# Editing a minibinder against a Tai4 family immunity protein

The surface this binder covers is mostly helical, with aromatic and aliphatic side chains lying among charged ones. It belongs to a Vibrionaceae protein of the Tai4 family of type VI secretion amidase immunity proteins. The structures and binding effects below are all computed, and only experiments could confirm them.

Target sequence: MEIRRLVGSIGITLCSLSATASPLSTQSDEQLFKNFALASCIATYYKGSDVAKDAITAMQGYREFSELPLESFFEVSYLLEKDDMASYKSKNGSIIELAYCVDFSNSDGVKKLYAKAKSEL

Starting binder, 71 residues: MNDELTKLRMRFAAELFEELKKTKDKKRIKRLKKILKKVLKEYEEYKKKNGDDEEDEALDKVAEALKKELN

Predicted structure:
Amino acid sequence: MEIRRLVGSIGITLCSLSATASPLSTQSDEQLFKNFALASCIATYYKGSDVAKDAITAMQGYREFSELPLESFFEVSYLLEKDDMASYKSKNGSIIELAYCVDFSNSDGVKKLYAKAKSEL
Amino acid sequence: MNDELTKLRMRFAAELFEELKKTKDKKRIKRLKKILKKVLKEYEEYKKKNGDDEEDEALDKVAEALKKELN
Repeated sequence: MEIRRLVGSIGITLCSLSATASPLSTQSDEQLFKNFALASCIATYYKGSDVAKDAITAMQGYREFSELPLESFFEVSYLLEKDDMASYKSKNGSIIELAYCVDFSNSDGVKKLYAKAKSEL
Repeated sequence: MNDELTKLRMRFAAELFEELKKTKDKKRIKRLKKILKKVLKEYEEYKKKNGDDEEDEALDKVAEALKKELN
């Protein structure tokens, strides 16, 4: 596969497509932000697994393709650490981490962080 | 879990530092520096608690660079 670059007055959006036709380039900022939250949760709770390594790489992609302020993505990590679902452990390993991570990405907390990030554009 | 998020934030901090170099908005500069100082402090507390770990070498380099650049 060759790297292709489009140079032109309107080519800025097409340059994002030169990133090897990533499906991330077509996602909205809202979808990218929610997916970042999901990936952050997976990277945290699946530590040491191949899927956690993939999640870290995915987080980079979701940030890179977003127009949102980069610092807004940091706030997701603090929300995850503080969130009751993240701190809830009736027993070691009793939390279903995948179900929790999906719920976190759809949570009101994440929605509020996205709205805050959008308002700062 | 707190330790993993601390390390994850430090991994991300290098990107945020590059953003700090680009921005000219004084209000944003203050906010970015505040975030980076907080992340660095959290990482230093992590190192005090856990000691040296060879797996942390890359993050240690980021932390040293932040100390130098944040004054």

Binder helix 1 runs past target M59, R63 and F74, while helix 2 faces target E71, F74 and Y78. Each mutant is compared with the template, the best design so far, which stays unless a mutant beats it. Edits always refer to the binder, and they come in pairs, so any explanation is an inference.

## E15→P and L16→K

In helix 1, E15 pairs with target R63, and L16 rests on target L70, E71 and F74. When introduced into this binder, these edits are predicted to impair binding severely. No reliable pose emerges. Proline probably disrupts the helix, while lysine puts charge on a largely nonpolar patch.

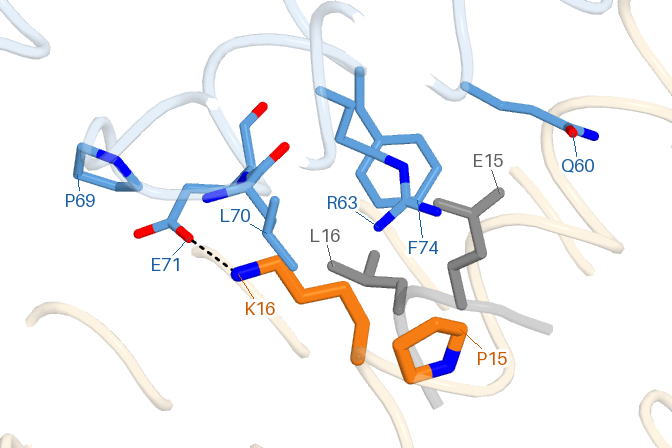
E15→P and L16→K near target R63, L70, E71 and F74, with old side chains gray, new ones orange and target residues blue. Only one of the repeated predictions is pictured each time, with dashes for its possible hydrogen bonds; only those that persist from model to model count as bonds in the text.

## R11→E and F12→D

In helix 1, R11 touches target I56, and F12 nestles among target F36, R63, L70, F73 and F74. When the edits are modeled, the complex is about as stable as before. The pose shifts, E11 grazes target Q60, and D12 forms a salt bridge with target R63, perhaps offsetting the lost ring.

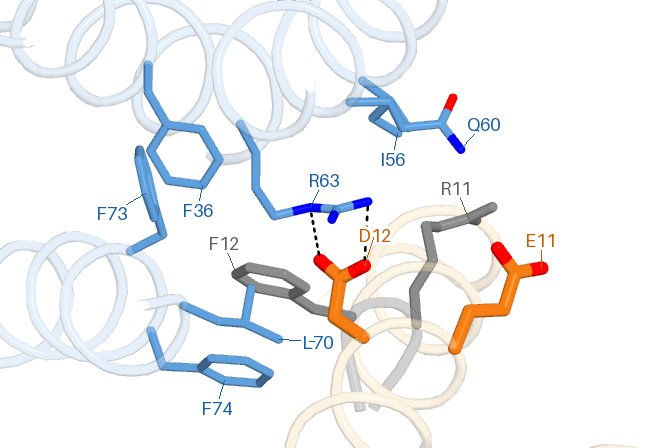
R11→E and F12→D near target I56, Q60, R63 and F74.

## L16→F and K38→R

L16 lies against target L70, E71 and F74, and K38, in helix 2, against target Y78. Provided both edits are present, the binder's hold is expected to loosen. R38 keeps its partner, but F16 loses target E71, suggesting that a ring fits less well than leucine.

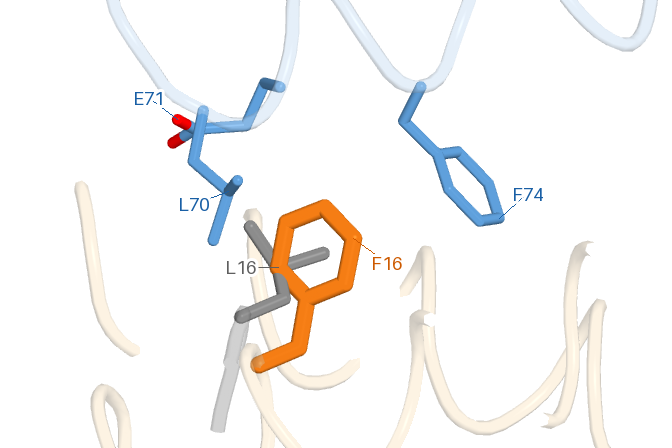
L16→F beside target L70, E71 and F74.

## I35→W and K38→Y

In helix 2, I35 contacts target E71 and F74, and K38 contacts target Y78. On this prediction, the edits would make binding weaker. W35 meets target F74, E75 and Y78, and Y38 hydrogen-bonds to target E81. The bulky rings may displace the binder, whose L5 leaves target T44 and L80.

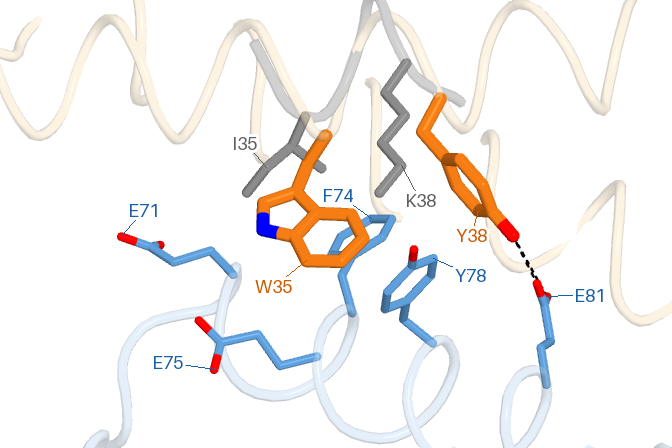
I35→W and K38→Y among target F74, E75, Y78 and E81.

## R28→L and R31→M

Both helix 2 arginines form salt bridges with target E71. With these edits, predicted binding goes down. The pose moves, M31 still touches that glutamate, and L28 hardly reaches it. Neither can balance its charge, which likely explains the loss.

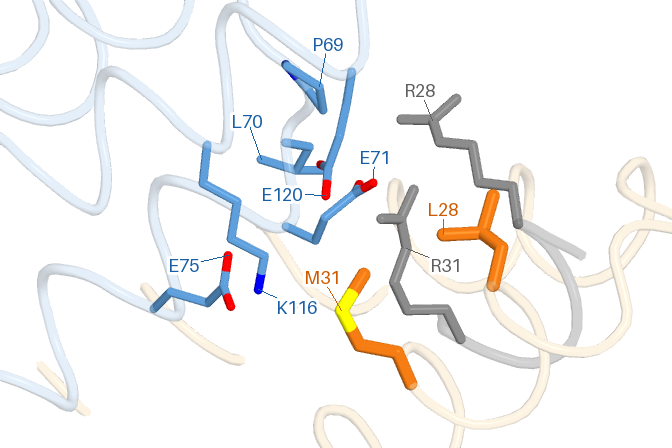
R28→L and R31→M near target E71 and E75.

## F12→K and E42→R

F12 sits between target R63 and F74, and E42, in helix 2, hydrogen-bonds to target Y78. This mutant is a far weaker predicted hit than the template. In a shifted pose, R42 pairs with target E81 instead, and K12 lies near target R63, where like charges probably repel.

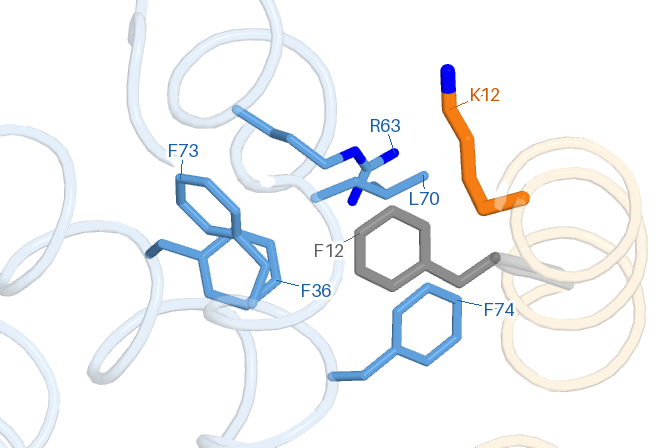
F12→K beside target R63, L70 and F74.

## L5→D and F12→D

Early in helix 1, L5 contacts target T44, S77, L80 and E81, while F12 covers the patch around target F74. Introducing these edits impairs predicted binding. D12 again pairs with target R63, but D5 only brushes target A43. Since D12 was tolerated earlier, losing the leucine is the likelier cost.

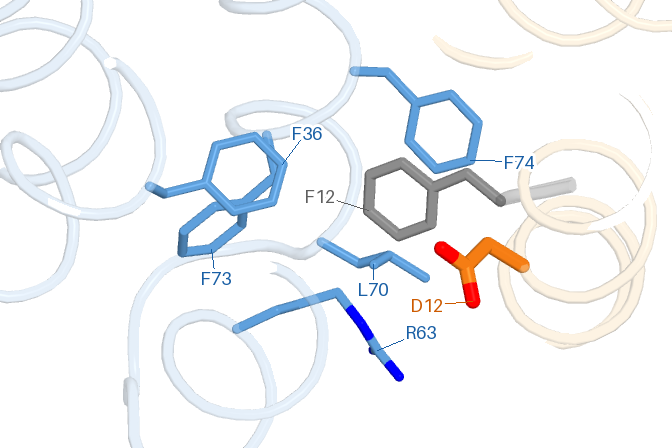
F12→D beside target F36, R63 and F74.

## L8→F and K38→R

L8, in helix 1, touches only target M59, and K38 leans on target Y78. When these edits are modeled, the complex is stabilized, and this mutant becomes the template.

F8 spreads across target F36, I56, M59 and Q60, apparently filling space that leucine left open. R38 adds a salt bridge to target E81, and binder M1 and N2 gain hydrogen bonds to target K47 and A43. K38→R also appeared in a losing mutant, which points toward F8 without isolating it.

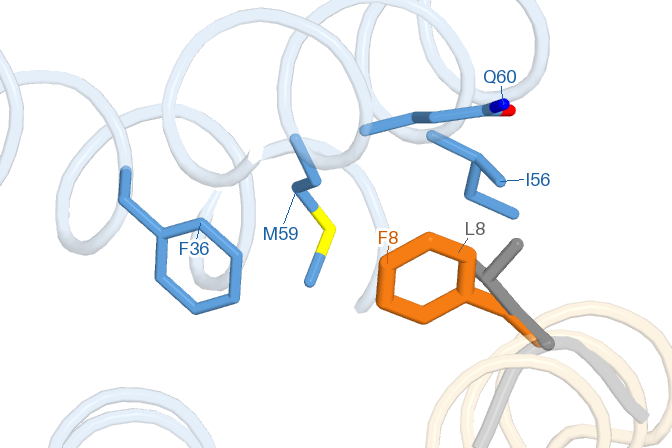
L8→F among target F36, I56, M59 and Q60, with the old binder laid onto the new pose.

## R31→Q and V39→F

In this template, R31 bridges target E75 and E120, despite nearby target K116. V39, also in helix 2, touches target F74 and Y78. With both edits present, the modeled hold loosens sharply. Q31 has no lasting contact, and F39 finds no new partners as the pose shifts. Lost charge pairing and crowding could both contribute.

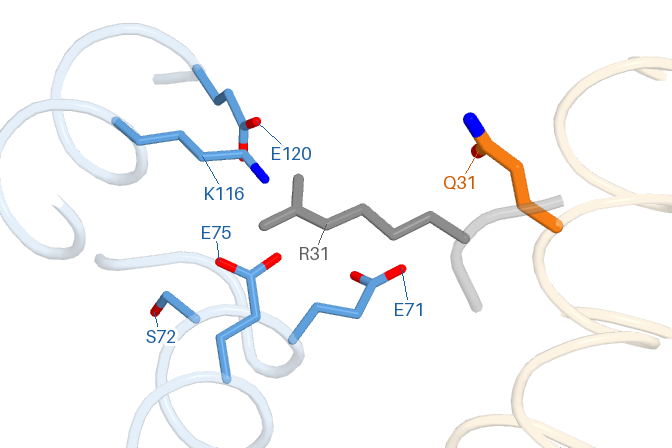
R31→Q near target E75, K116 and E120.

## L16→Y and R31→D

L16 covers target L70, E71 and F74, while R31 pairs with target E75 and E120. On this prediction, the edits would weaken binding. Y16 adds hydrogen bonds to target E71, but D31 disengages. An acid facing these glutamates may cost more than the new bonds return.

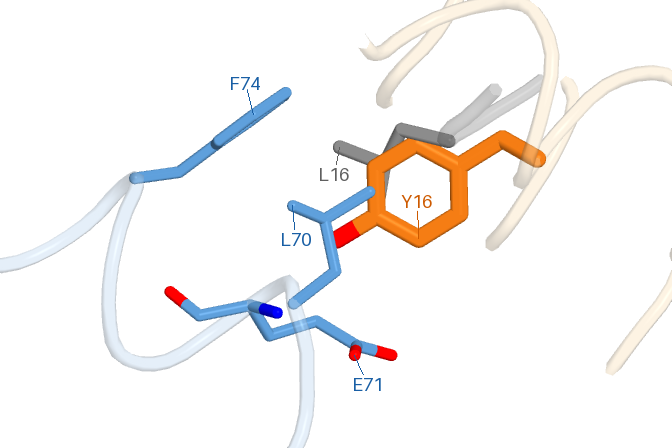
L16→Y beside target L70, E71 and F74.

## R11→D and L16→D

R11 now only skims target I56, while L16 still rests on target L70, E71 and F74. Here, computed binding goes down steeply. D11 grazes target Q60, and D16 pairs with target R63 but loses E71 and F74. That salt bridge seems a poor substitute for leucine's nonpolar surface.

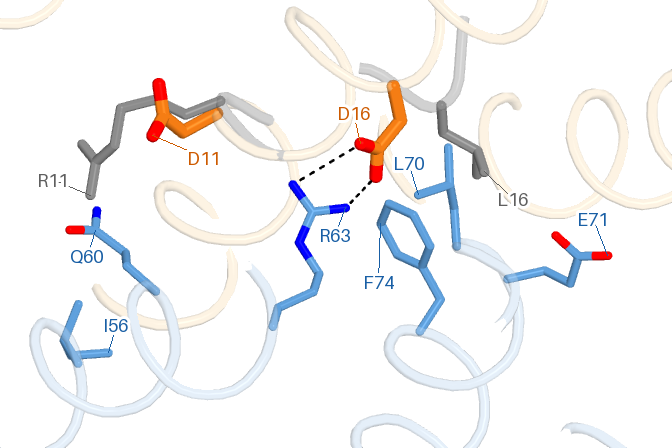
R11→D and L16→D near target Q60, R63, L70 and F74.

## M1→Q and F12→E

M1, in the N-terminal loop, hydrogen-bonds through its backbone to target K47. F12 contacts target R63, L70, F73 and F74. This mutant is a stronger predicted hit than the template and replaces it.

Q1 keeps the backbone bond. E12 forms a salt bridge with target R63 while still touching F74. The new charge pair is the more visible explanation, though Q1 may contribute.

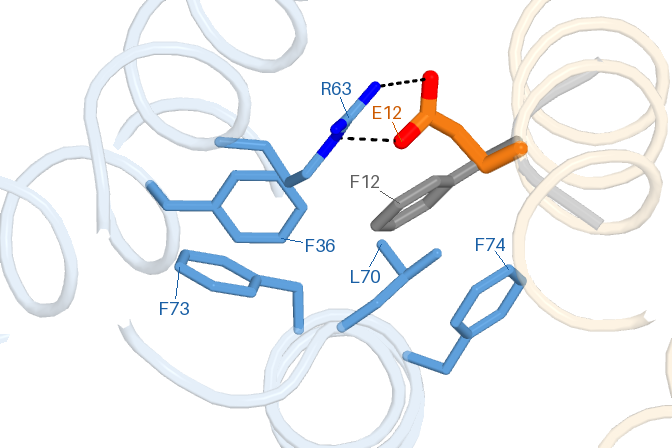
F12→E beside target R63, L70, F73 and F74.

## R28→N and E42→R

R28 pairs with target E71, and E42 hydrogen-bonds to target Y78. When introduced into this template, the edits are predicted to impair binding greatly. N28 loses steady contact, and R42 again trades target Y78 for E81. The new salt bridge apparently cannot replace both lost interactions.

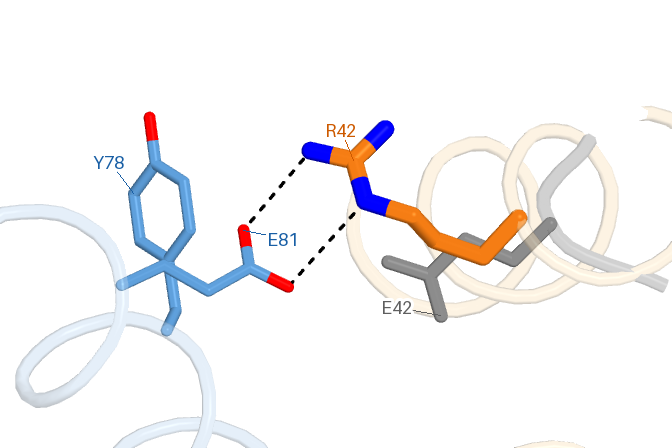
E42→R beside target Y78 and E81.

## A13→M and E42→Y

A13, in helix 1, lies just within reach of target F74, and E42 bonds to target Y78. The modeled complex is strongly destabilized by these edits. M13 finds no stable partner, and Y42 bonds to target E81. Once more, leaving target Y78 accompanies a large loss, suggesting that this contact matters.

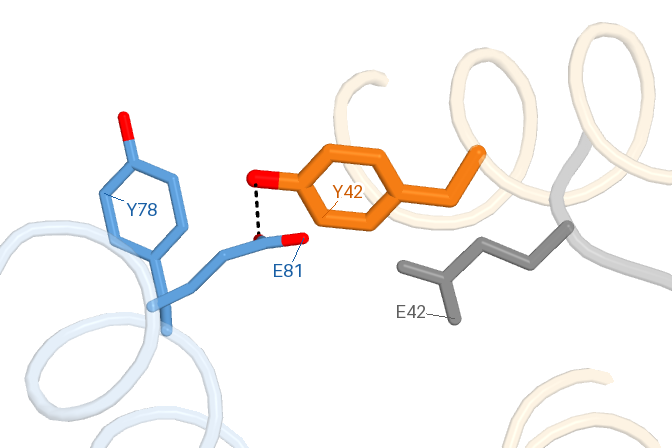
E42→Y beside target Y78 and E81.

## E12→Y and R38→N

E12 pairs with target R63, while R38 now contacts only target Y78. Provided these edits are present, the hold is expected to loosen. N38 still reaches that tyrosine. Y12 touches target Q60, R63 and F74 and hydrogen-bonds to E64, but probably misses the charge pairing.

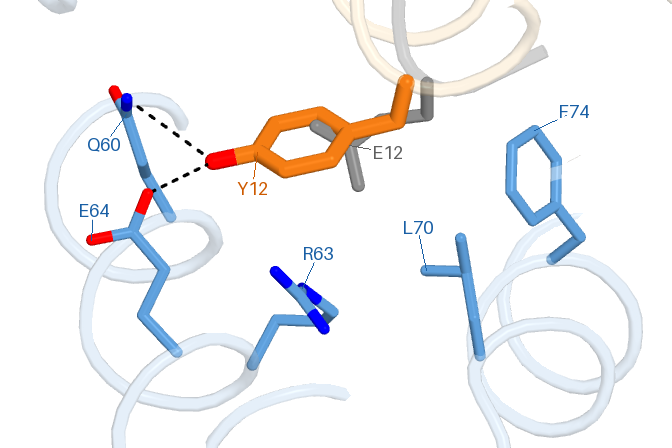
E12→Y among target Q60, R63, E64 and F74.

## L16→I and L32→T

L16 contacts target L70, E71 and F74, and L32, in helix 2, contacts target E71. On this prediction, binding would become much weaker. I16 keeps all three partners, while T32 retains only a faint touch. The contacts hardly explain so large a loss, though both new residues are beta-branched and suit helices less well than leucine.

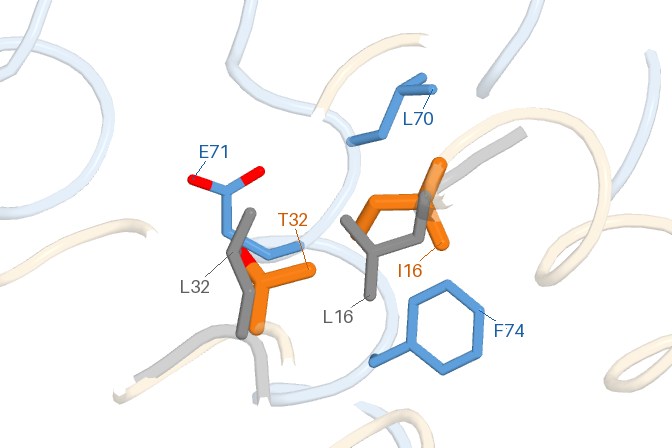
L16→I and L32→T near target L70, E71 and F74.

## Q1→F and R28→P

The backbone of Q1 bonds to target K47, and R28 pairs with target E71. With these edits, predicted binding falls sharply. F1 merely brushes the lysine, and P28 loses its partner. Besides removing a salt bridge, proline may distort helix 2.

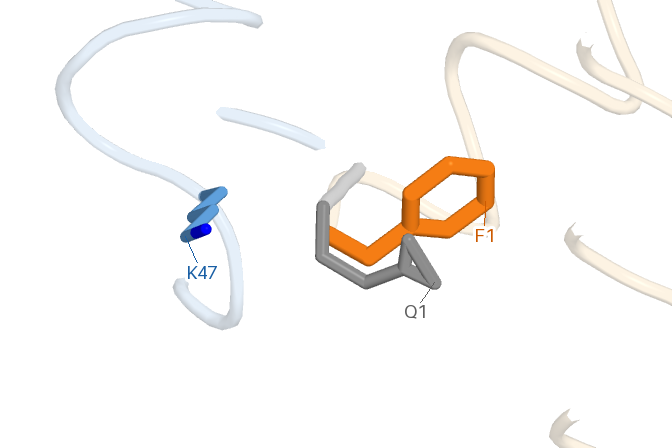
Q1→F beside target K47.

## E4→M and L32→E

E4, in helix 1, grazes target I56, and L32 rests on target E71. This mutant is a weaker predicted hit than the template. The pose shifts, and M4 reaches target K47, A52, K53 and I56. However, E32 now sits near target E71, and repulsion plausibly outweighs the added packing.

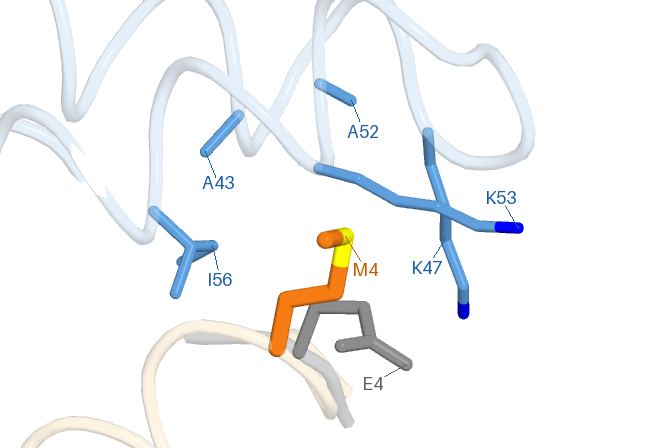
E4→M among target K47, A52, K53 and I56, with the old binder laid onto the new pose.

## What this target wants from a binder

The best design carries M1→Q, L8→F, F12→E and K38→R. It is predicted to bind far better than the starting binder, with a confidently modeled interface.

Final binder: QNDELTKFRMREAAELFEELKKTKDKKRIKRLKKILKRVLKEYEEYKKKNGDDEEDEALDKVAEALKKELN

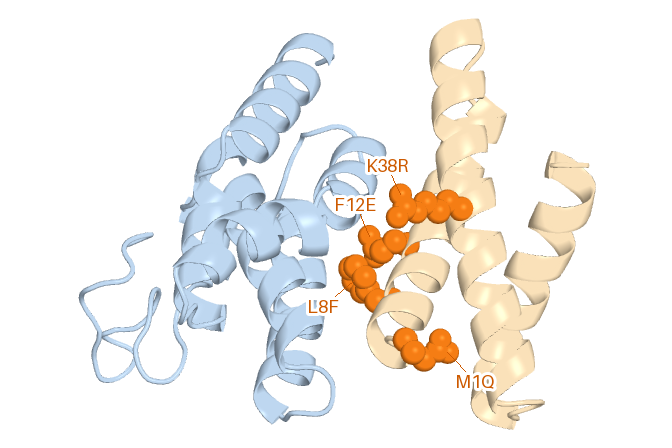
The final complex, with the target pale blue, the binder pale orange and side chains that differ from the start as orange spheres.

On binder helix 1, the predictions favor an aromatic ring at position 8 against target F36, I56, M59 and Q60, acids at 12 and 15 beside target R63, and leucines at 5 and 16. Every mutant replacing L16 fares worse, although each carries a second edit.

On helix 2, they favor arginines at 28 and 31 facing target E71, E75 and E120, aliphatic side chains at 32, 35 and 39 along target E71, F74 and Y78, and glutamate at 42 bonded to target Y78. Binder R9 and R38 also rest on that tyrosine.

They disfavor prolines in these helices, positive charge beside target R63, acids facing the target's glutamates, and large rings at binder positions 35 and 39. New contacts alone are a poor guide, since many mutants gain them and still lose predicted affinity.